The target is the RNA polymerase sigma factor 70 region 4 type 2 domain-containing protein from Rhizocola hellebori.

Target sequence: MAENSVRDATWHDALLDKFEVQITAVVSARLQGEPEAVGDLVQKTFDTAWAKRYKVPDDPLPWLYKTAKYHLNNYYRWSCRRRPELSGHEVLEAAIMRHLSNSGSVEHGIDLRRALAKLTPAQCELLMMAYVDELSRAQIAEILGISSAAGRQRLQNVRLKIRQILGNDYLKQDHGDERERGR

Starting minibinder: MKFKKLKKRYLRAAARYFRAWRELRRELRRFRRVDAAEGGGGSEEAEELRAEIQAEAAEAEASYLKFRKAARKYRRARRKMMEKEEDRDR

Modelled complex:
């Protein structure tokens, strides 16, 4: 019998080598201007992965993402800090502008910021997962604990809301699940 | 044991890495704006910006390698502490 379930220091080092940079990016996008807090939360994420090493799935990214978000949410509660809305919107705006054509104008940027301000925190987070974190539709559905169909519908509903505010040329659109082809 | 020093080095390296990445991203946006204004013709100004971007990419890579090295040292110390706590709880 192969010992594929053995999760020792070598396993944990490999997990960090593969995912630490990506998890750091996820946390950093939500805590801009606080590099010490980012480093601390990333380390807590992988400390939790070590402590619970026999519960980490074989495809660990959705689990690591949820664990990082748990530590982020705990940080907000314990520090009595409010989630910085403008900081998250800046990162999301830049990612969406990158998705749009190279001819982004100042007027388009102002319109996009105004549209993002009309979204709920959950809707903003869904766009962050898709455009900033670049998670696949399957990964987003797994993280949210919903079916793939429900995840697809929620993301489309948010995209439609943005298009209705800004016109059809924004969020040049991967109609019919093109995100899944991109992983 | 200087666990506090390892954590401090890790956090410093992380801060350096994130600053270098932010500066690189800023310069890439500037290059794109200048290059688009000149029709993508590869002017002397665009070539100077390209050289600056190459230097900043090298700094971002160097800071990434230092961040990884510091992180490896700190995470190994963390894991040893957690293993000792597990043994003590037996």
């Amino acid at each position: 019998m192969a010992e594929n379930s053995v999760r020792d220091a070598t396993w944990h080092d490999a997990l960090l080598d593969k995912f630490e940079v990506q998890i750091t990016a996820v946390v950093s996008a939500r805590l801009q201007g606080e590099p010490e807090a980012v480093g601390d939360l990333v380390q807590k994420t992988f400390d939790t992965a070590w402590a619970k090493r026999y519960k980490v799935p074989d495809d660990p990214l959705p689990w690591l993402y949820k664990t990082a978000k748990y530590h982020l949410n705990n940080y907000y509660r314990w520090s009595c800090r409010r989630r910085p809305e403008l900081s998250g919107h800046e990162v999301l705006e830049a990612a969406i502008m990158r998705h749009l054509s190279n001819s982004g104008s100042v007027e388009h940027g102002i319109d996009l910021r105004r549209a993002l301000a009309k979204l709920t925190p959950a809707q903003c987070e869904l766009l962050m997962m898709a455009y900033v974190d670049e998670l696949s539709r399957a990964q987003i559905a797994e993280i949210l604990g919903i079916s793939s169909a429900a995840g697809r519908q929620r993301l489309q509903n948010v995209r439609l809301k943005i298009r209705q505010i800004l016109g059809n040329d924004y969020l040049k659109q991967d109609h019919g699940d093109e995100r899944e082809r991109g992983r | 044991m200087k666990f506090k020093k390892l954590k401090k080095r890790y956090l410093r390296a992380a801060a350096r890495y994130f600053r270098a990445w932010r500066e690189l991203r800023r310069e890439l946006r500037r290059f794109r704006r200048v290059d688009a204004a000149e029709g993508g013709g590869g002017s002397e100004e665009a070539e100077e910006l390209r050289a600056e971007i190459q230097a900043e990419a090298a700094e971002a890579e160097a800071s990434y390698l230092k961040f990884r090295k510091a992180a490896r040292k700190y995470r190994r110390a963390r894991r040893k502490m957690m293993e000792k706590e597990e043994d003590r709880d037996r």

All structures here are computed, so every effect on binding is a prediction rather than a measurement.

Does Y10T/E86D damage the interface between this binder and the target? Yes, predicted binding suffers. The mutations remove an aromatic ring from the binder's first helix and shorten an acidic side chain on its second. Neither the start nor the variant settles into a reliable position on the target, so contacts cannot explain the drop.

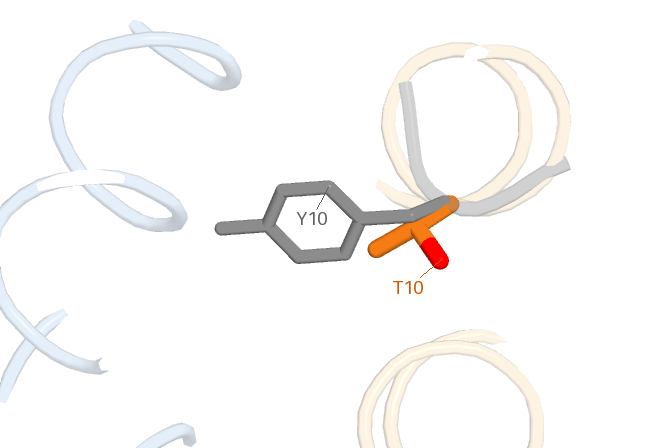
Y10T, with the old binder overlaid on the new pose and no target residue near enough to draw; close-ups show old side chains in gray, new ones in orange and target residues in blue. Dashes in these pictures mark polar contacts in a single prediction; some don't hold up in repeat predictions, and the text doesn't count them.

If the starting design acquires Y10A/R79Y, which way does binding move? Downward, most likely. The first helix again loses its ring, while the second trades a positive charge for an aromatic group. The placement remains too uncertain to blame either mutation.

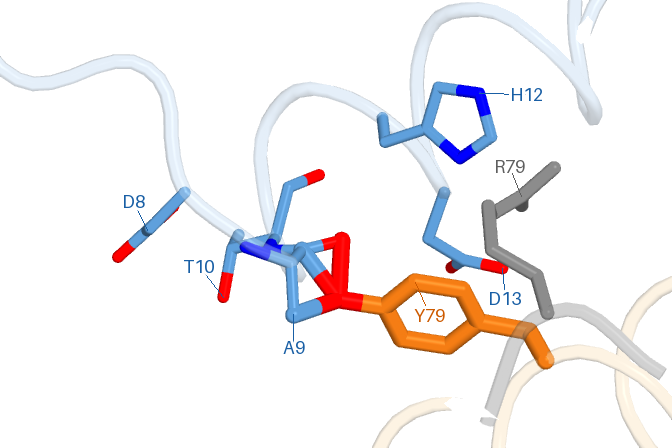
R79Y near target Ala9, His12 and Asp13, with the old binder overlaid on the new pose.

Does R79P/E86R reduce how well the binder holds on? Yes, the predicted hold is reduced. Proline tends to disrupt helices, which may matter here in the second one, but there is still no dependable complex to inspect. The start remains the current lead.

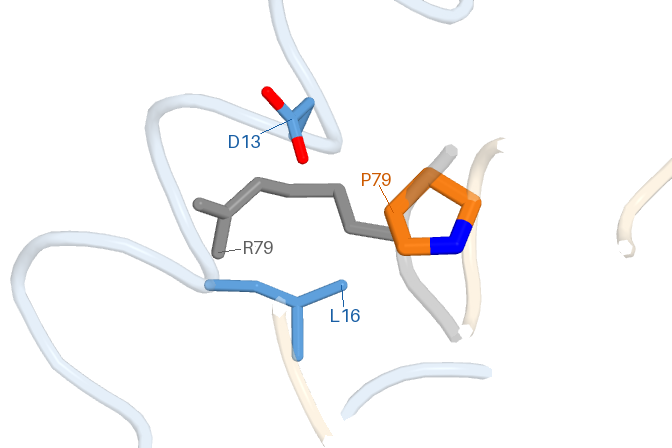
R79P near target Asp13 and Leu16, with the old binder overlaid on the new pose.

Would you expect R75H/M82Y to destabilise the complex? No, it is likely stabilised by a large margin, and this variant becomes the current lead. A well-defined pose appears, with both new second-helix residues touching the target. His75 rests against target Leu16 and hydrogen-bonds to Glu20, while Tyr82 lies on target Trp50 and Ala51. Rings plausibly fit these nonpolar patches better than the flexible chains they replace, though this step cannot divide the credit.

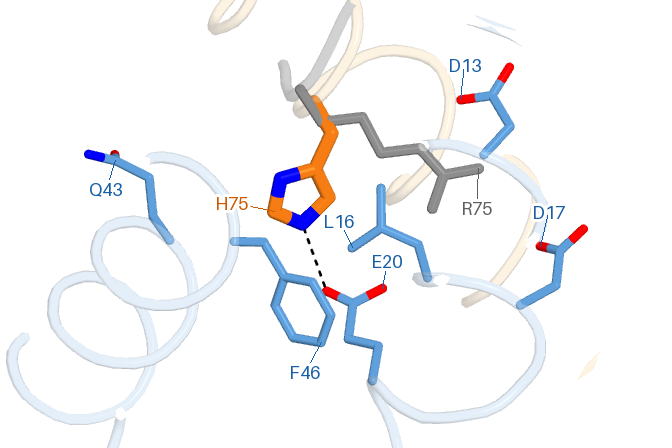
R75H among target Leu16, Glu20, Gln43 and their neighbours.

Is Y64N/Y74S harmful to the interface? Yes, binding likely suffers greatly. On the second helix, Tyr64 only grazes target Asp17 and Val21, and Asn64 grazes just Val21. Ser74 keeps the hydrogen bond to target Gln43 but loses the tyrosine's packing. The binder's Tyr10 moves from target Glu20 toward Gly39 and Gln43, and its Phe18 leaves target Val21. Removing two rings at once may loosen the seating of both helices.

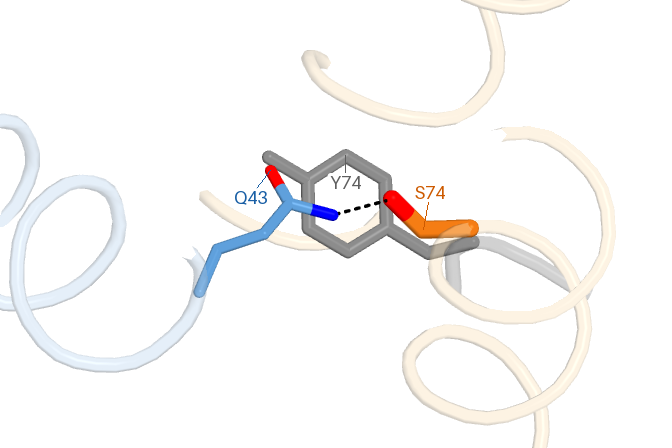
Y74S beside target Gln43.

Suppose the current lead takes on L11I/E83D: where does binding go? Sharply downward, most likely. Ile11, on the first helix, keeps leucine's contact with target Glu36 and adds Gly39, while Asp83, on the second, still touches target Trp50. The losses lie elsewhere, as the binder's Phe18 and Phe67 both come off target Val21. Isoleucine's branching near the backbone may nudge the helices out of place, but its effect is not isolated.

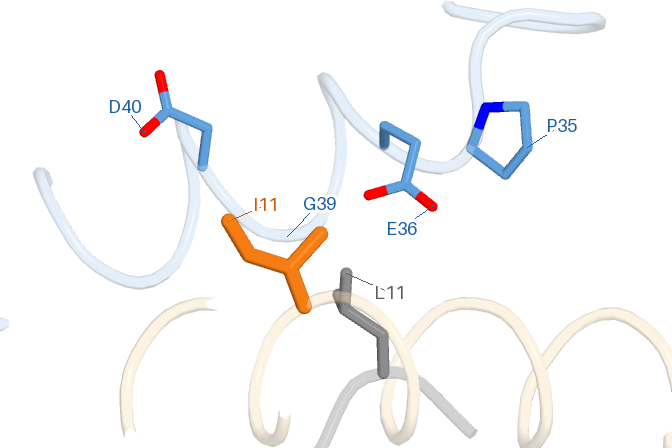
L11I beside target Pro35, Glu36, Gly39 and Asp40.

Does K7I/F67Y loosen the binder's grip? Yes, the modelled grip is much weaker. Lys7, on the first helix, forms a salt bridge with target Asp40, which isoleucine cannot replace. On the second helix, Tyr67 gains a hydrogen bond to target Glu20 but gives up phenylalanine's contact with Val21. The pose shifts, and the binder's Tyr10 loses its own bond to target Glu20, so the new hydroxyl may merely displace an existing partner.

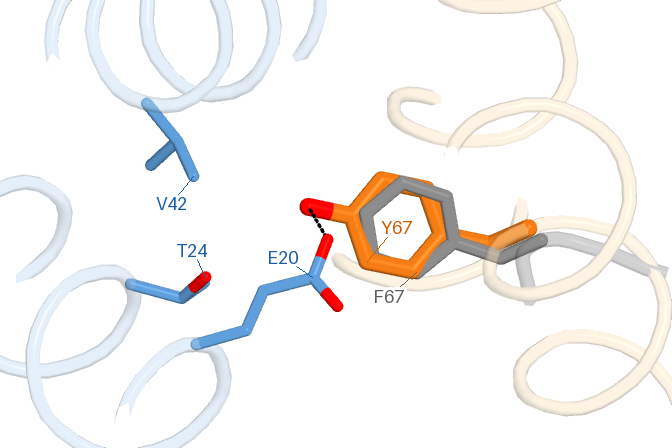
F67Y near target Glu20, Thr24 and Val42, with the old binder overlaid on the new pose.

Should F18Y/R32N make the complex less stable? Yes, it is likely far less stable. Both mutations are on the first helix, where position 32 has no lasting target contact before or after. Phe18 sits on target Val21, Thr24 and Ala25, whereas Tyr18 touches Ser28 instead. The likelier cause is therefore the added hydroxyl, which seems ill suited to that largely nonpolar patch.

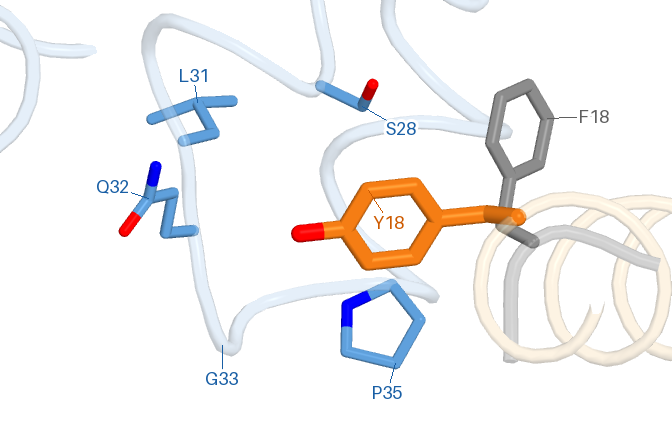
F18Y near target Ser28, Leu31 and Gln32, with the old binder overlaid on the new pose.

Will R72F/R78L hurt the interface? Yes, predicted binding suffers badly, and no reliable pose remains. In the current lead, Arg72 forms salt bridges with target Asp13 and Asp17, while Arg78 pairs with target Asp47 and leans on Gln43. Hydrophobic replacements presumably leave these acids without partners on the second helix.

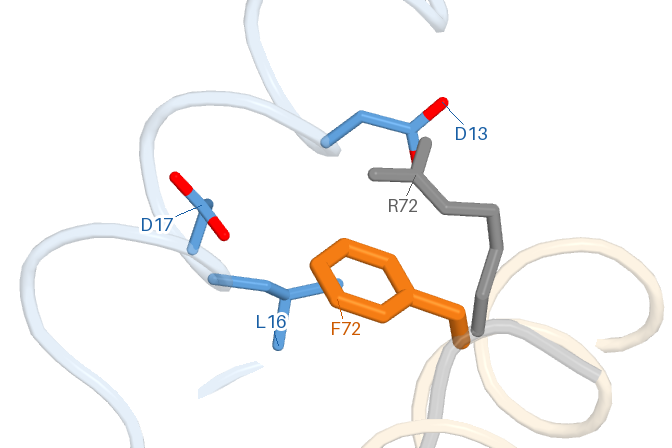
R72F beside target Asp13, Leu16 and Asp17.

With R32Q/R68K added, which direction does binding take? Steeply downward, most likely. Gln32 merely brushes target Arg98, where the binder's arginine has no regular contact. Arg68, on the second helix, bridges target Asp17 and Glu20 and hydrogen-bonds to the backbone of Leu16, but Lys68 retains only Asp17. Several first-helix contacts also rearrange. Charge alone seems insufficient here, since arginine's broad tip can reach more partners at once.

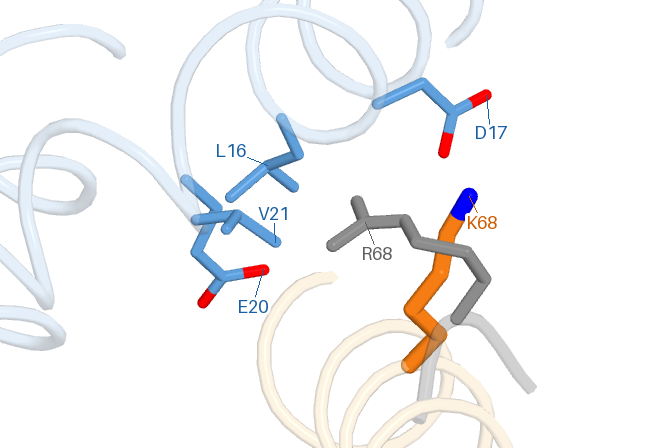
R68K beside target Leu16, Asp17, Glu20 and Val21.

Is the hold on the target weakened by L11R/R79E? Yes, the predicted hold is greatly reduced, and the pose becomes uncertain. The binder's Arg79 lies against target Ala9, His12 and Trp50, hydrogen-bonding to His12 and pairing with Asp13. Glutamate would probably repel that aspartate. The other mutation replaces Leu11, which rests on target Glu36, and may contribute despite offering a complementary charge.

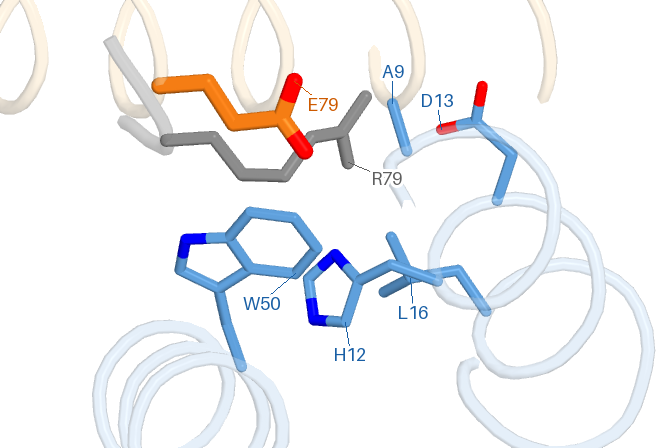
R79E near target His12, Asp13 and Trp50, with the variant overlaid on the earlier design's pose.

Would R29L/R68N unsettle the complex? Yes, it is likely destabilised severely, with no trustworthy pose left. Replacing first-helix Arg29 removes a positive charge close to target Arg98, which might seem helpful. However, Asn68 is short and neutral, and probably cannot replace arginine's links to target Leu16, Asp17 and Glu20.

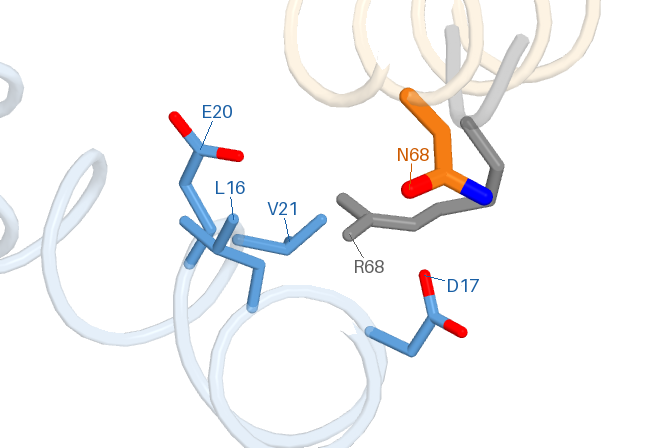
R68N beside target Leu16, Asp17, Glu20 and Val21.

Does R25Q/E83D impair the interface? No, it likely benefits binding, and the variant becomes the current lead. Gln25, on the first helix, gives up arginine's salt bridge to target Glu134, apparently a dispensable one. Asp83 keeps glutamate's packing on target Trp50 and adds a hydrogen bond, while the binder's Tyr64 settles onto target Val21. E83D also appears in the unfavorable pairing with L11I, which casts suspicion on that isoleucine without proving that aspartate drives this gain.

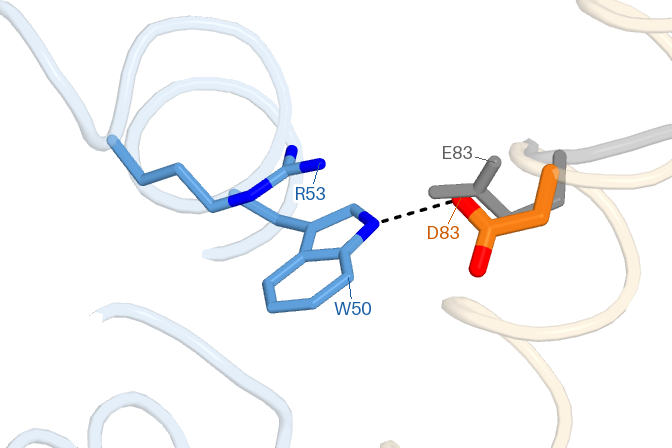
E83D beside target Trp50 and Arg53.

If the current lead acquires D35K/Y74I, how does binding respond? It most likely moves upward, and both mutations are carried forward. Position 35, on the first helix, makes no lasting contact either way. Ile74 loses tyrosine's hydrogen bond and only skims target Gln43, but the binder's Arg78 now bonds to that glutamine and its Tyr10 packs against it. Isoleucine may make room for these neighbours. Serine at 74 fares poorly alongside Y64N, so shrinking the side chain is no guarantee.

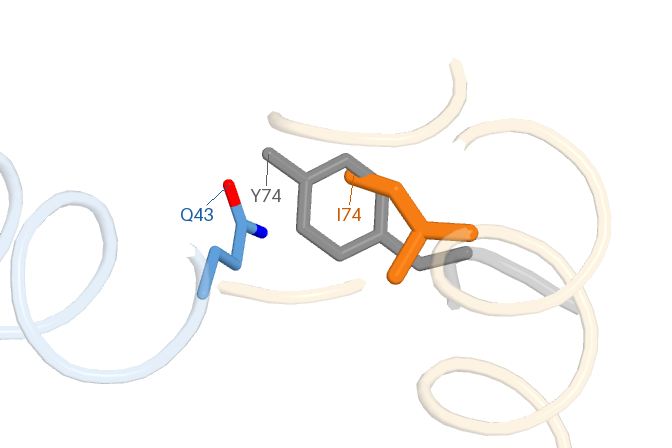
Y74I beside target Gln43.

Does L11E/R68A lessen the binder's hold? Yes, the predicted hold is far weaker, and the pose is no longer dependable. Glu11 puts a negative charge where leucine touches target Glu36, close to Asp40. Ala68 cannot make arginine's bonds to target Leu16, Asp17 and Glu20. Either change could account for the loss.

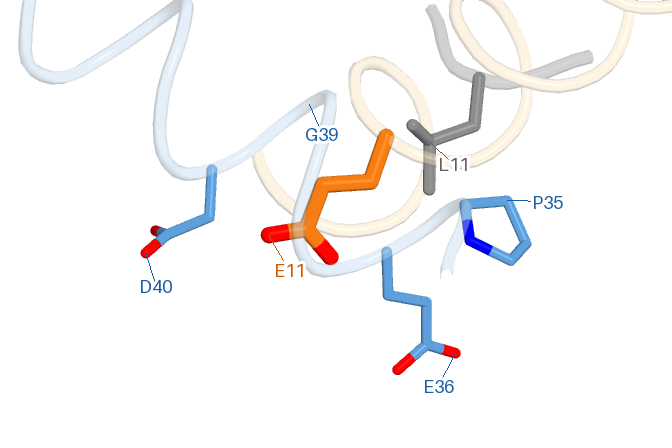
L11E beside target Pro35, Glu36, Gly39 and Asp40.

Which design comes out best overall? The one carrying R25Q/D35K/Y74I/R75H/M82Y/E83D, which has a confidently modelled interface and is predicted to bind far better than the start.

Its sequence: MKFKKLKKRYLRAAARYFRAWRELQRELRRFRRVKAAEGGGGSEEAEELRAEIQAEAAEAEASYLKFRKAARKIHRARRKMYDKEEDRDR

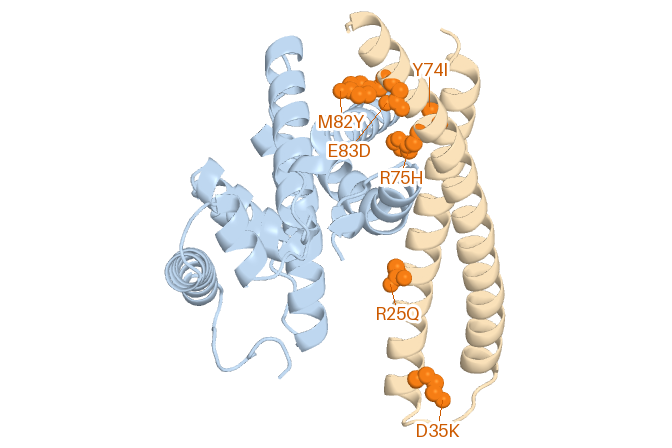
The whole final complex, with the target pale blue, the binder pale orange and side chains that differ from the start as orange spheres.

So what does this target want from a binder? The predictions favor positive side chains facing its acids: Lys7 for target Glu36 and Asp40, Arg68 for Asp17 and Glu20, Arg72 for Asp17, Arg78 for Asp47, and Arg79 for Asp13.

They also favor rings over its nonpolar patches. The binder's Tyr17, Phe18, Tyr64 and Phe67 surround target Val21, His75 covers target Leu16, and Tyr82 lies on target Trp50, beside the bond from the binder's Asp83. Binder Tyr10 and His75 both hydrogen-bond to target Glu20, and binder Leu11 fits against target Glu36.

The models discourage replacing Arg68, even with lysine, putting a charged or beta-branched residue at 11, adding hydroxyls at 18 or 67, and facing the target's acids with acidic or hydrophobic side chains. Because every step pairs two mutations, each single-position preference remains an inference.